The binder covers a patch of an EthD domain-containing protein from Sphingomonadaceae, where a helix bearing methionine and lysine adjoins a proline-rich loop. The binder is an antibody Fv.

Target sequence: MILALNGPTQGDAAEAAFNRWYDETHLPELRAVEGIVSARRFRTLHGNTPYPYFAAYEVETDDLDAFMKTMMTSMGPFPPEFDKANSGNIVAMEITPD

Starting Fv: VH: DVQLQESGPSLVKPSQTLSLTCSVTGDSITTDYWSWIRKFPGNRLEYMGYVDYSGTTYYNPSLKSRISITRDTSKNQYYLDLNSVTTEDTATYYCANDDLDYWGQGTLVTVSA VL: DIVLTQSPATLSVTPGNSVSLSCRASQSIILALHWYQQKSHESPRLLIKYADELESGIPSRFSGSGSGTDFTLSINSVETEDFGMYFCQQDFAYPLTFGGGTKLEIK

In silico complex, binder last:
Amino acid sequence: MILALNGPTQGDAAEAAFNRWYDETHLPELRAVEGIVSARRFRTLHGNTPYPYFAAYEVETDDLDAFMKTMMTSMGPFPPEFDKANSGNIVAMEITPD
Amino acid sequence: DVQLQESGPSLVKPSQTLSLTCSVTGDSITTDYWSWIRKFPGNRLEYMGYVDYSGTTYYNPSLKSRISITRDTSKNQYYLDLNSVTTEDTATYYCANDDLDYWGQGTLVTVSA
Amino acid sequence: DIVLTQSPATLSVTPGNSVSLSCRASQSIILALHWYQQKSHESPRLLIKYADELESGIPSRFSGSGSGTDFTLSINSVETEDFGMYFCQQDFAYPLTFGGGTKLEIK
Repeated sequence: MILALNGPTQGDAAEAAFNRWYDETHLPELRAVEGIVSARRFRTLHGNTPYPYFAAYEVETDDLDAFMKTMMTSMGPFPPEFDKANSGNIVAMEITPD
Repeated sequence: DVQLQESGPSLVKPSQTLSLTCSVTGDSITTDYWSWIRKFPGNRLEYMGYVDYSGTTYYNPSLKSRISITRDTSKNQYYLDLNSVTTEDTATYYCANDDLDYWGQGTLVTVSA
Repeated sequence: DIVLTQSPATLSVTPGNSVSLSCRASQSIILALHWYQQKSHESPRLLIKYADELESGIPSRFSGSGSGTDFTLSINSVETEDFGMYFCQQDFAYPLTFGGGTKLEIK
């Protein structure tokens, strides 16, 4: 599982462009990566963190390092509306029993 | 392409404000993020912060409220102000673009009584 | 802050020999590791981005490897023009941070 916590730079126009890029460019690019099982975006409704949005990616891979390299190299450039300094990423292994 | 050049005083007294200018040619400062980096004696590099294409800033928490980065888009310049300097702020100051692949030549600023 | 630890601090080499420089991150930065050269009285020069992508105009004797926390810069057949400081830099998280540097000097 990968959680990408992020948001746009300031302004309504920046937020619209950020969401359009994310939905129309970024998610399709990541969904094409081998090992991505699902990719969904969420708008934060309540929380004590600064991230207005996040994406959740389910991943199945036999080699996490190779997968992460492929995922990073499969992404195009990020737009200026992406708030670089206010982003976070979590890479986690599922521990729930079958 | 893109060229960056720092300018400003080479000597600043303790407690004063260190003020530097970065002049950018070959590209508009409204199309990218622009950074300040400094190199201390002993070769330690510190990322200070940036101004983005819209004029919004990020500052390294280590500099807290002492730092200000501003720009003048009509002159294609951006600026560093570092308040309340001490001798520990003696360093070579660089301006750079977002990817840190274009750097100015650097300017040494000495903080001394 | 993500700490980058470079080793060795100084590396003495005879021109024509090959060397490897180490950079270790305090947490995984995946591939967000870049290498710079800085010669005396010059600004830093980008050599390699994203661990292994050689910049245009950089000699092919330079190469990079690694991912996660452990990264290596290799120089095959060191030339006299290669002496100077080498820094690693990460852009995985803000603030951006640099390693303490490795000085490459003539033996």

Heavy- and light-chain residues carry the prefixes H: and L:, target residues carry none, and numbering is sequential along each chain. All structures and binding outcomes here are computed predictions, not measurements.

At the start, the heavy chain and L:Y94 meet the loop from P80 to A85, while CDR-L1 and CDR-L2 meet the helix at M68, K69 and M72. Each variant is compared with the baseline, the best design so far, which carries forward unless replaced.

## Variant 1: H:33, L:30 and L:31

Y to K at position H:33, I to N at L:30 and L to G at L:31 are together predicted to weaken binding, leaving no reliable pose. In the baseline, H:Y33 (CDR-H1) hydrogen-bonds to the backbone of P80 and F82 and rests against K84, while the two CDR-L1 residues cover M68, K69 and M72. Lost hydrophobic surface or a new positive charge near K84 could be responsible.

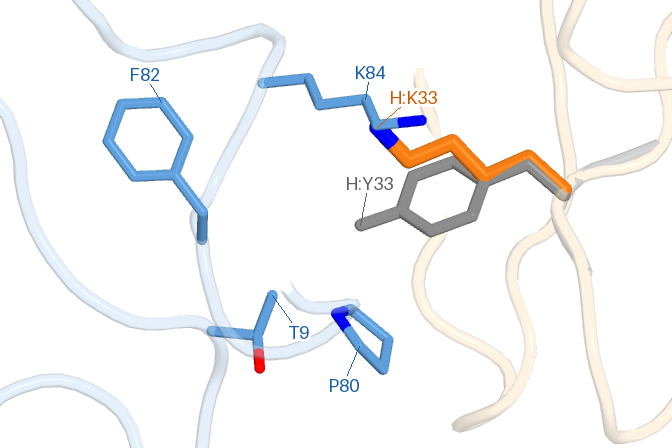
Y to K at H:33, laid onto the baseline pose near P80, F82 and K84, with the old side chain gray, the new one orange and target residues blue. Only one of the repeated predictions is pictured each time, with dashes for its possible hydrogen bonds; some don't hold up in repeat predictions, and the text doesn't count them.

## Variant 2: H:58

With Y to A at position H:58, the modelled interface deteriorates. This CDR-H2 tyrosine lies against A85, and alanine probably cannot reach as far, though the variant's placement is too uncertain to confirm it.

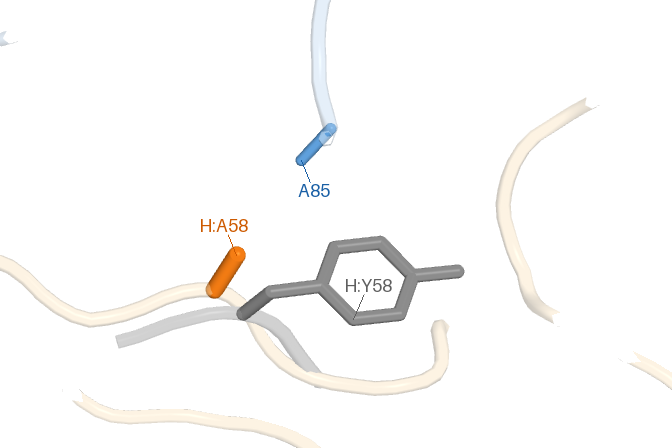
Y to A at H:58, beside A85.

## Variant 3: H:58

Y to R at position H:58 is predicted to weaken binding. Again no dependable pose emerges. Arginine has the length that alanine lacks, so the two results suggest that A85 prefers a flat, uncharged ring as its neighbour.

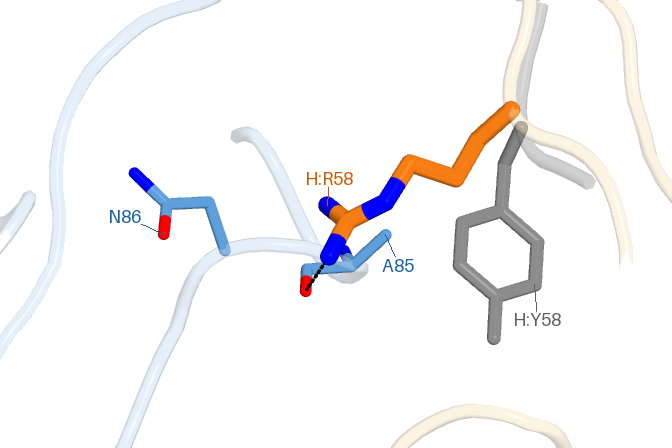
Y to R at H:58, near A85 and N86.

## Variant 4: H:32 and H:54

The modelled interface improves with D to E at position H:32 and S to I at H:54. Neither original residue holds a consistent contact, nor does the new H:E32, but H:I54 in CDR-H2 reaches Q10. Its larger nonpolar side chain is a plausible source of the gain, although the swaps are not separated. Both enter the baseline.

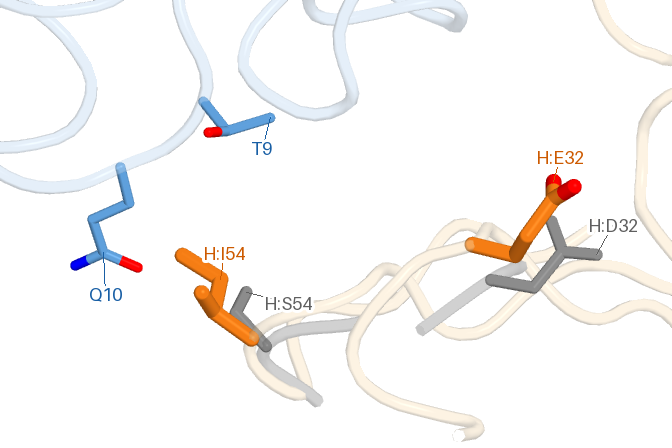
S to I at H:54 and D to E at H:32, with T9 and Q10.

## Variant 5: H:33, H:52 and L:53

Y to F at position H:33, D to T at H:52 and E to D at L:53 are predicted to strengthen binding. H:F33 gives up the tyrosine's backbone hydrogen bonds but adds P79 to its contacts with P80 and K84. In CDR-H2, H:D52 only grazed T9, whereas H:T52 sits against P80. L:D53 in CDR-L2 retains the salt bridge to K69.

Elsewhere, L:Y50 gains K69 and T73, and L:F92 gains N89. Proline rings offer nonpolar surface, which may suit phenylalanine and threonine, but no single swap can take the credit. All three are kept.

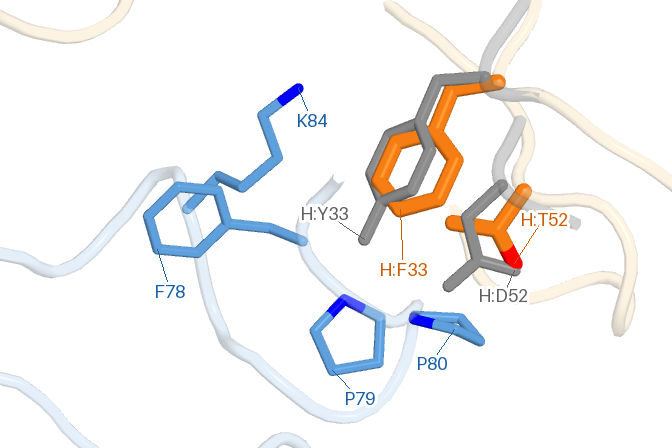
Y to F at H:33 and D to T at H:52, with the old binder laid onto the new pose near P79, P80 and K84.

## Variant 6: L:94

After Y to F at position L:94, the modelled interface deteriorates sharply. The CDR-L3 tyrosine leans on K84 and A85, and the phenylalanine version cannot be placed with confidence. Only a hydroxyl is removed, so that group appears important, yet the baseline's contacts do not reveal why.

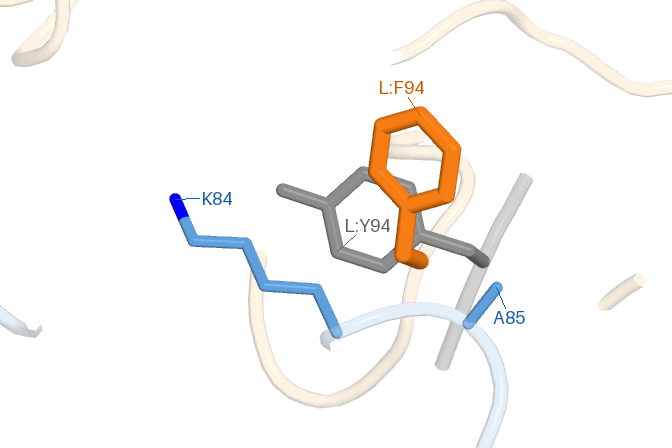
Y to F at L:94, beside K84 and A85.

## Variant 7: H:54 and L:31

I to W at position H:54 with L to W at L:31 is predicted to weaken binding greatly. In the current baseline, H:I54 touches P80 and L:L31 nestles among M68, K69 and M72. Tryptophan may be too bulky at either site, but without a trustworthy pose this remains a guess.

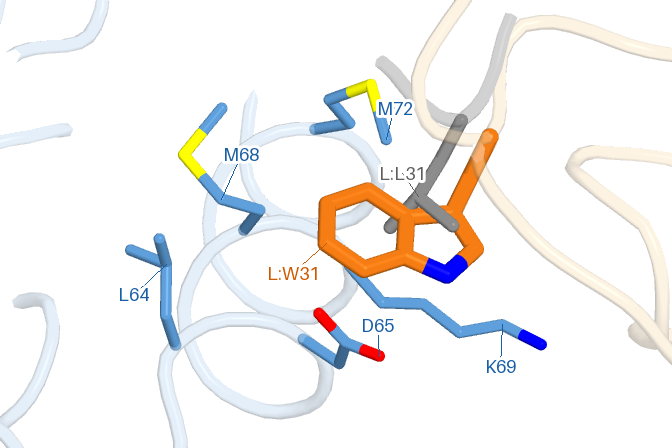
L to W at L:31, near D65, M68, K69 and M72.

## Variant 8: L:50

Y to T at position L:50 leaves predicted binding about the same. The CDR-L2 tyrosine spans K69, M72 and T73, while threonine reaches only K69, and L:D53 also stops lying against that lysine. The ring's extra coverage apparently adds little. The baseline keeps tyrosine.

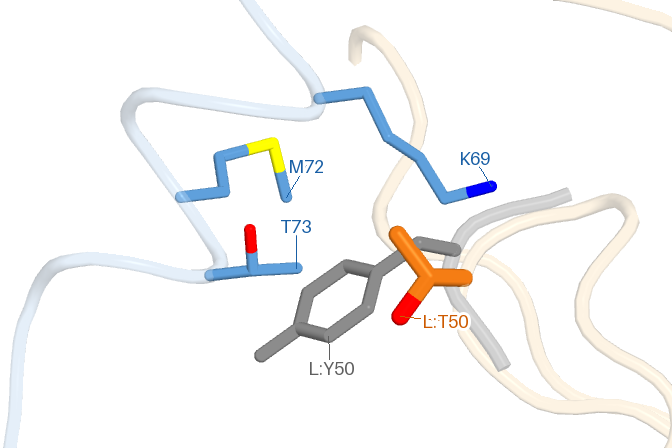
Y to T at L:50, with K69, M72 and T73.

## Variant 9: H:52 and L:31

The modelled interface deteriorates with T to V at position H:52 and L to Y at L:31. Valine still meets P80, but L:Y31 trades M68 and M72 for D65 while staying on K69. The hydrogen bond from framework L:S67 to D65 disappears, along with the close fit of L:D53 to K69 and L:F92 to N89.

New contacts from H:Y50 to the A85 backbone and from H:T56 to T9 do not compensate. Leucine may simply fit the methionines better, though the valine could share the blame.

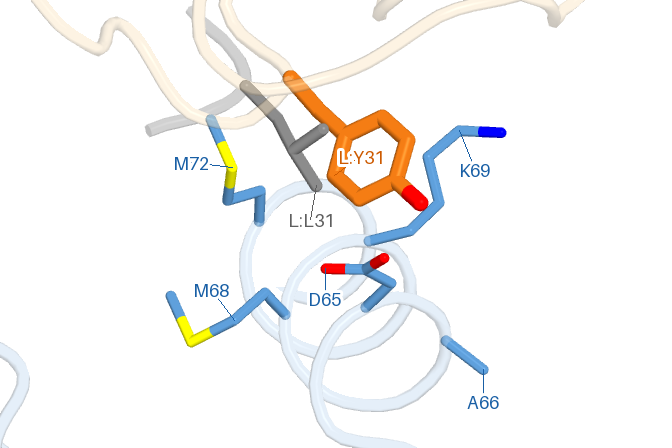
L to Y at L:31, near D65, M68, K69 and M72.

## Variant 10: L:30, L:92 and L:94

I to F at position L:30, F to L at L:92 and Y to F at L:94 are predicted to weaken binding severely. The original residues touch M68, N89 and the K84–A85 pair, respectively, and the variant has no convincing pose. The L:94 swap is very costly alone, so little can be learned about the other two.

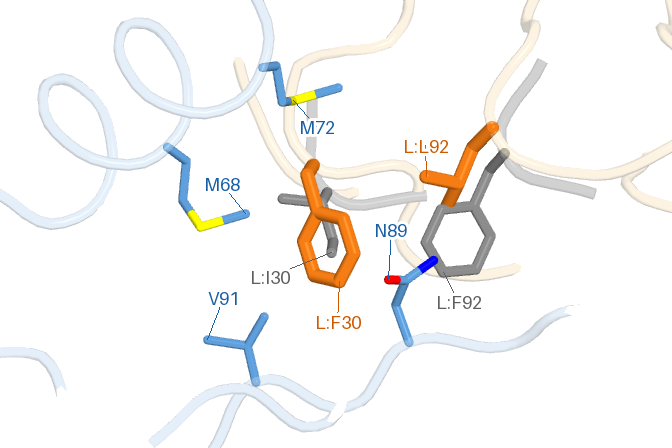
I to F at L:30 and F to L at L:92, with M68, M72, N89 and V91.

## Variant 11: H:33 and H:52

With F to W at position H:33 and T to L at H:52, the modelled interface deteriorates. H:W33 keeps P79 and K84 but exchanges P80 for F78, while H:L52 stays on P80. H:Y50 gains A85 and L:I30 gains V91, but L:Y50 loses K69 and T73, and L:F92 loses N89. Extra bulk at the loop may shift the Fv enough to loosen its fit along the helix.

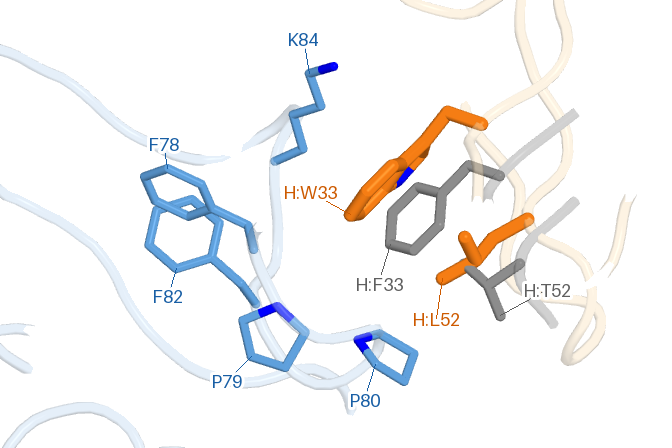
F to W at H:33 and T to L at H:52, near F78, P79, P80 and K84.

## Variant 12: L:50 and L:94

Y to D at position L:50 plus Y to W at L:94 is predicted to weaken binding substantially, with no credible pose. The swaps remove tyrosines from the helix and from K84 and A85. Since L:50 tolerates threonine, suspicion falls on L:94, although aspartate beside the acidic L:D52 and L:D53 could also be unfavorable.

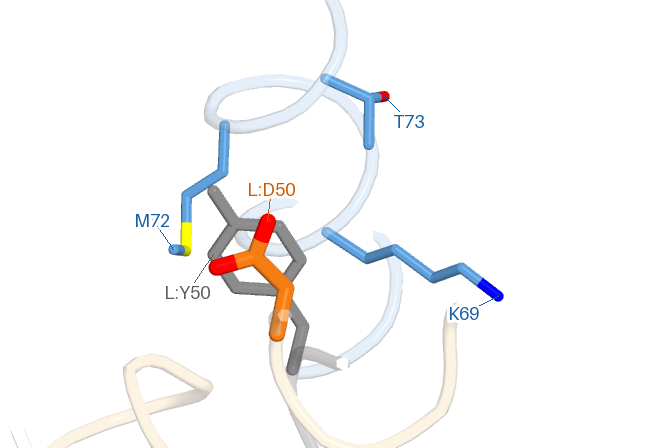
Y to D at L:50, with K69, M72 and T73.

## Variant 13: H:33 and L:52

The modelled interface deteriorates markedly with F to Y at position H:33 and D to Q at L:52. H:Y33 still touches P80 and K84 and now hydrogen-bonds to the P79 backbone. In CDR-L2, neutral L:Q52 gives up the aspartate's salt bridge to K69 and finds no lasting partner, and L:Y50 also loses K69. The missing charge pair is a likely cause, but the tyrosine may contribute.

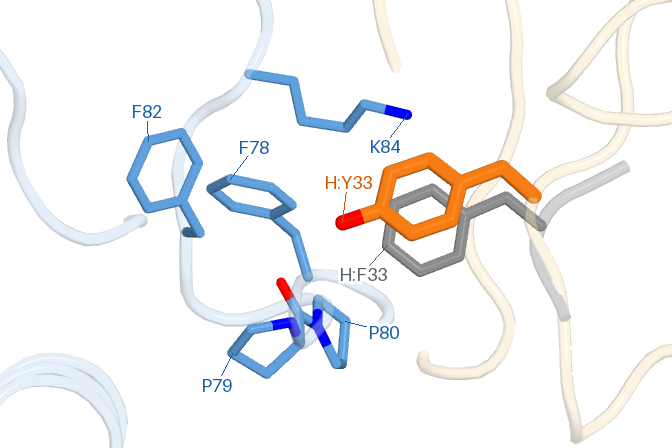
F to Y at H:33, near P79, P80, F82 and K84.

## Variant 14: H:50, H:98 and L:31

Y to I at position H:50, D to L at H:98 and L to Q at L:31 are predicted to weaken binding by a wide margin. H:Y50 in CDR-H2 only brushes K84 and A85, but H:D98 in CDR-H3 forms a salt bridge with K84 that leucine cannot make. Glutamine also brings a polar group to the methionine patch. The pose is uncertain, and these possible costs cannot be separated.

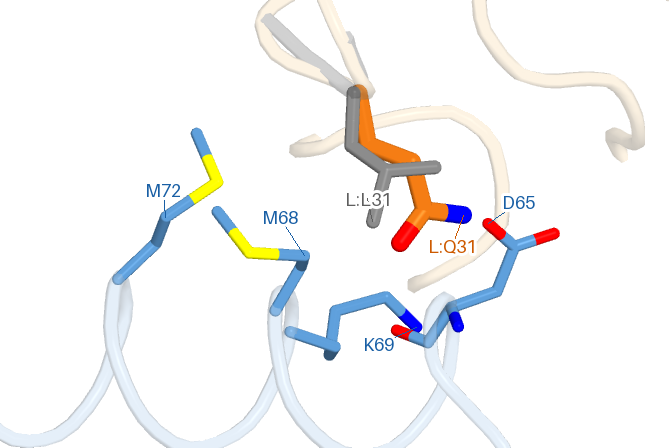
L to Q at L:31, laid onto the baseline pose near M68, K69 and M72.

## Variant 15: H:52 and H:54

On restoring the starting residues, T to D at position H:52 and I to S at H:54, the modelled interface deteriorates steeply. Both lose P80: aspartate merely skims T9, and serine holds no contact. H:Y50 gains A85 and H:Y53 gains E81, but L:Y50 and L:D53 lose close contacts along the helix. This supports the idea that the pair provides useful nonpolar cover for P80.

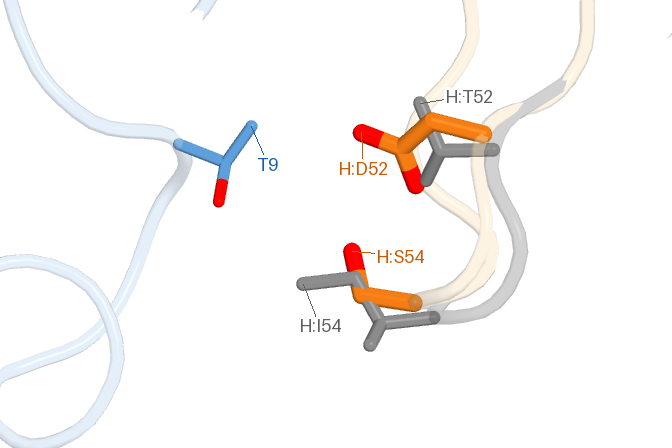
I to S at H:54 and T to D at H:52, with the old binder laid onto the new pose near T9.

## Variant 16: H:56

T to S at position H:56 is predicted to strengthen binding. The CDR-H2 threonine hardly reaches P80, whereas serine settles against T9. H:E32 now meets P80 and H:I54 adds E81, although L:F92 loses N89. Removing a methyl group may let the heavy chain sit closer to the target loop. H:S56 joins the baseline.

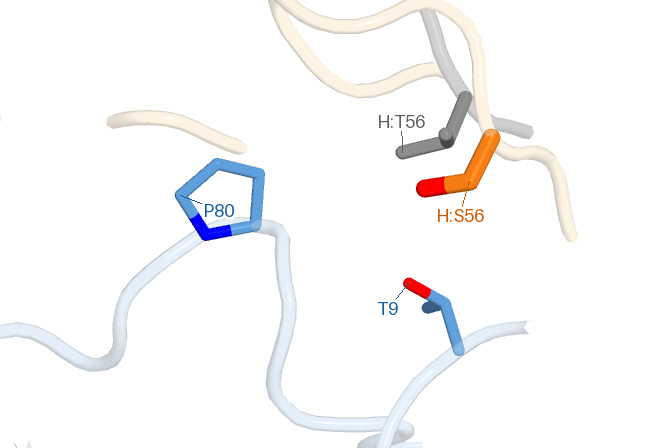
T to S at H:56, with T9 and P80.

## Variant 17: H:33 and H:53

The modelled interface deteriorates after F to L at position H:33 and Y to W at H:53. Leucine keeps K84 but loses P79 and P80. In CDR-H2, H:W53 reaches P80 where tyrosine had no stable contact, while H:E32 loses that proline. The added tryptophan contact seems a poor substitute for a ring at H:33 spanning both prolines.

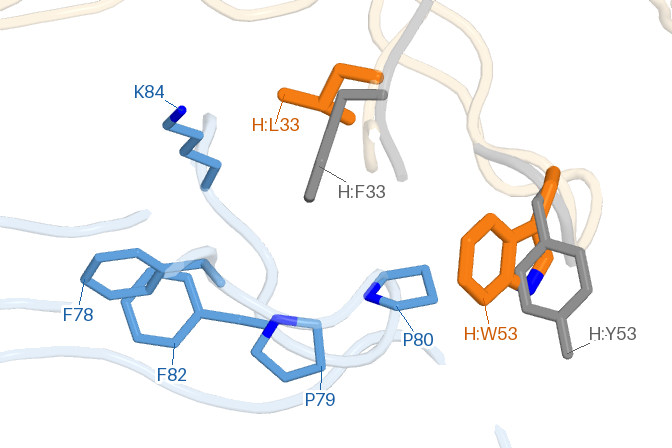
F to L at H:33 and Y to W at H:53, near P79, P80 and K84.

## Variant 18: H:32, H:52 and L:53

E to D at position H:32, T to D at H:52 and D to E at L:53, all returns to starting residues, are predicted to weaken binding considerably. No reliable pose remains. In the baseline, the heavy-chain pair touches P80 and L:D53 pairs with K69. Two of these swaps preserve charge, so aspartate at H:52, beside the nonpolar proline, is a reasonable suspect, though it is never tested alone.

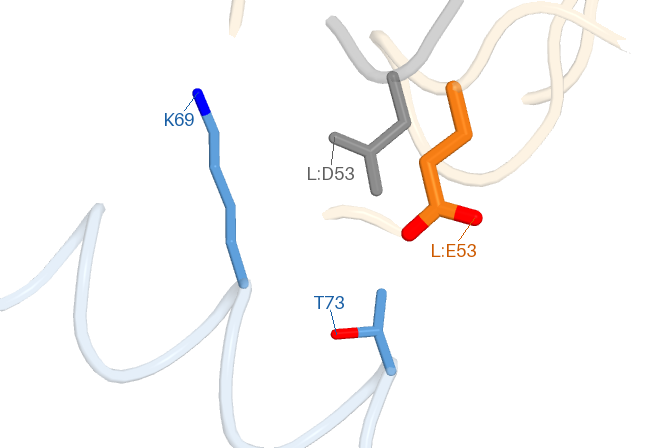
D to E at L:53, with K69 and T73.

## What the target wants

The best design is variant 16, carrying H:E32, H:F33, H:T52, H:I54, H:S56 and L:D53. It is predicted to bind far more strongly than the starting Fv, with moderate confidence in the modelled interface.

Final Fv: VH: DVQLQESGPSLVKPSQTLSLTCSVTGDSITTEFWSWIRKFPGNRLEYMGYVTYIGSTYYNPSLKSRISITRDTSKNQYYLDLNSVTTEDTATYYCANDDLDYWGQGTLVTVSA VL: DIVLTQSPATLSVTPGNSVSLSCRASQSIILALHWYQQKSHESPRLLIKYADDLESGIPSRFSGSGSGTDFTLSINSVETEDFGMYFCQQDFAYPLTFGGGTKLEIK

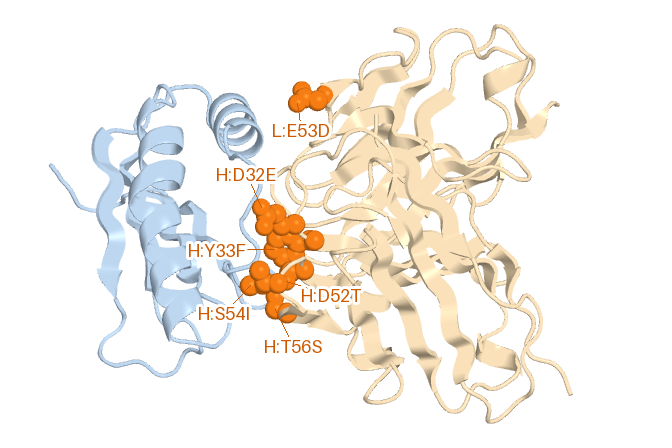
The final complex, with the target pale blue, the binder pale orange and side chains that differ from the start as orange spheres.

The predictions favor close, largely nonpolar cover of P79 and P80: phenylalanine at H:33, threonine at H:52 and isoleucine at H:54, with a small serine at H:56 beside T9. They also favor tyrosines at H:58 against A85 and at L:94 against K84 and A85, both supported by single swaps.

The other preferences rest mostly on combined swaps. The target lysines appear to want acidic partners, H:D98 for K84 and L:D52 with L:D53 for K69. The helix methionines seem best served by medium aliphatic side chains at L:30 and L:31, while L:50 accepts threonine about as well as tyrosine.

The predictions argue against replacing the tyrosines at H:58 and L:94, even with phenylalanine at the latter. More tentatively, they disfavor neutralizing the lysines' partners, placing aspartate at H:52, or crowding H:33, H:54 and L:31 with bulkier rings.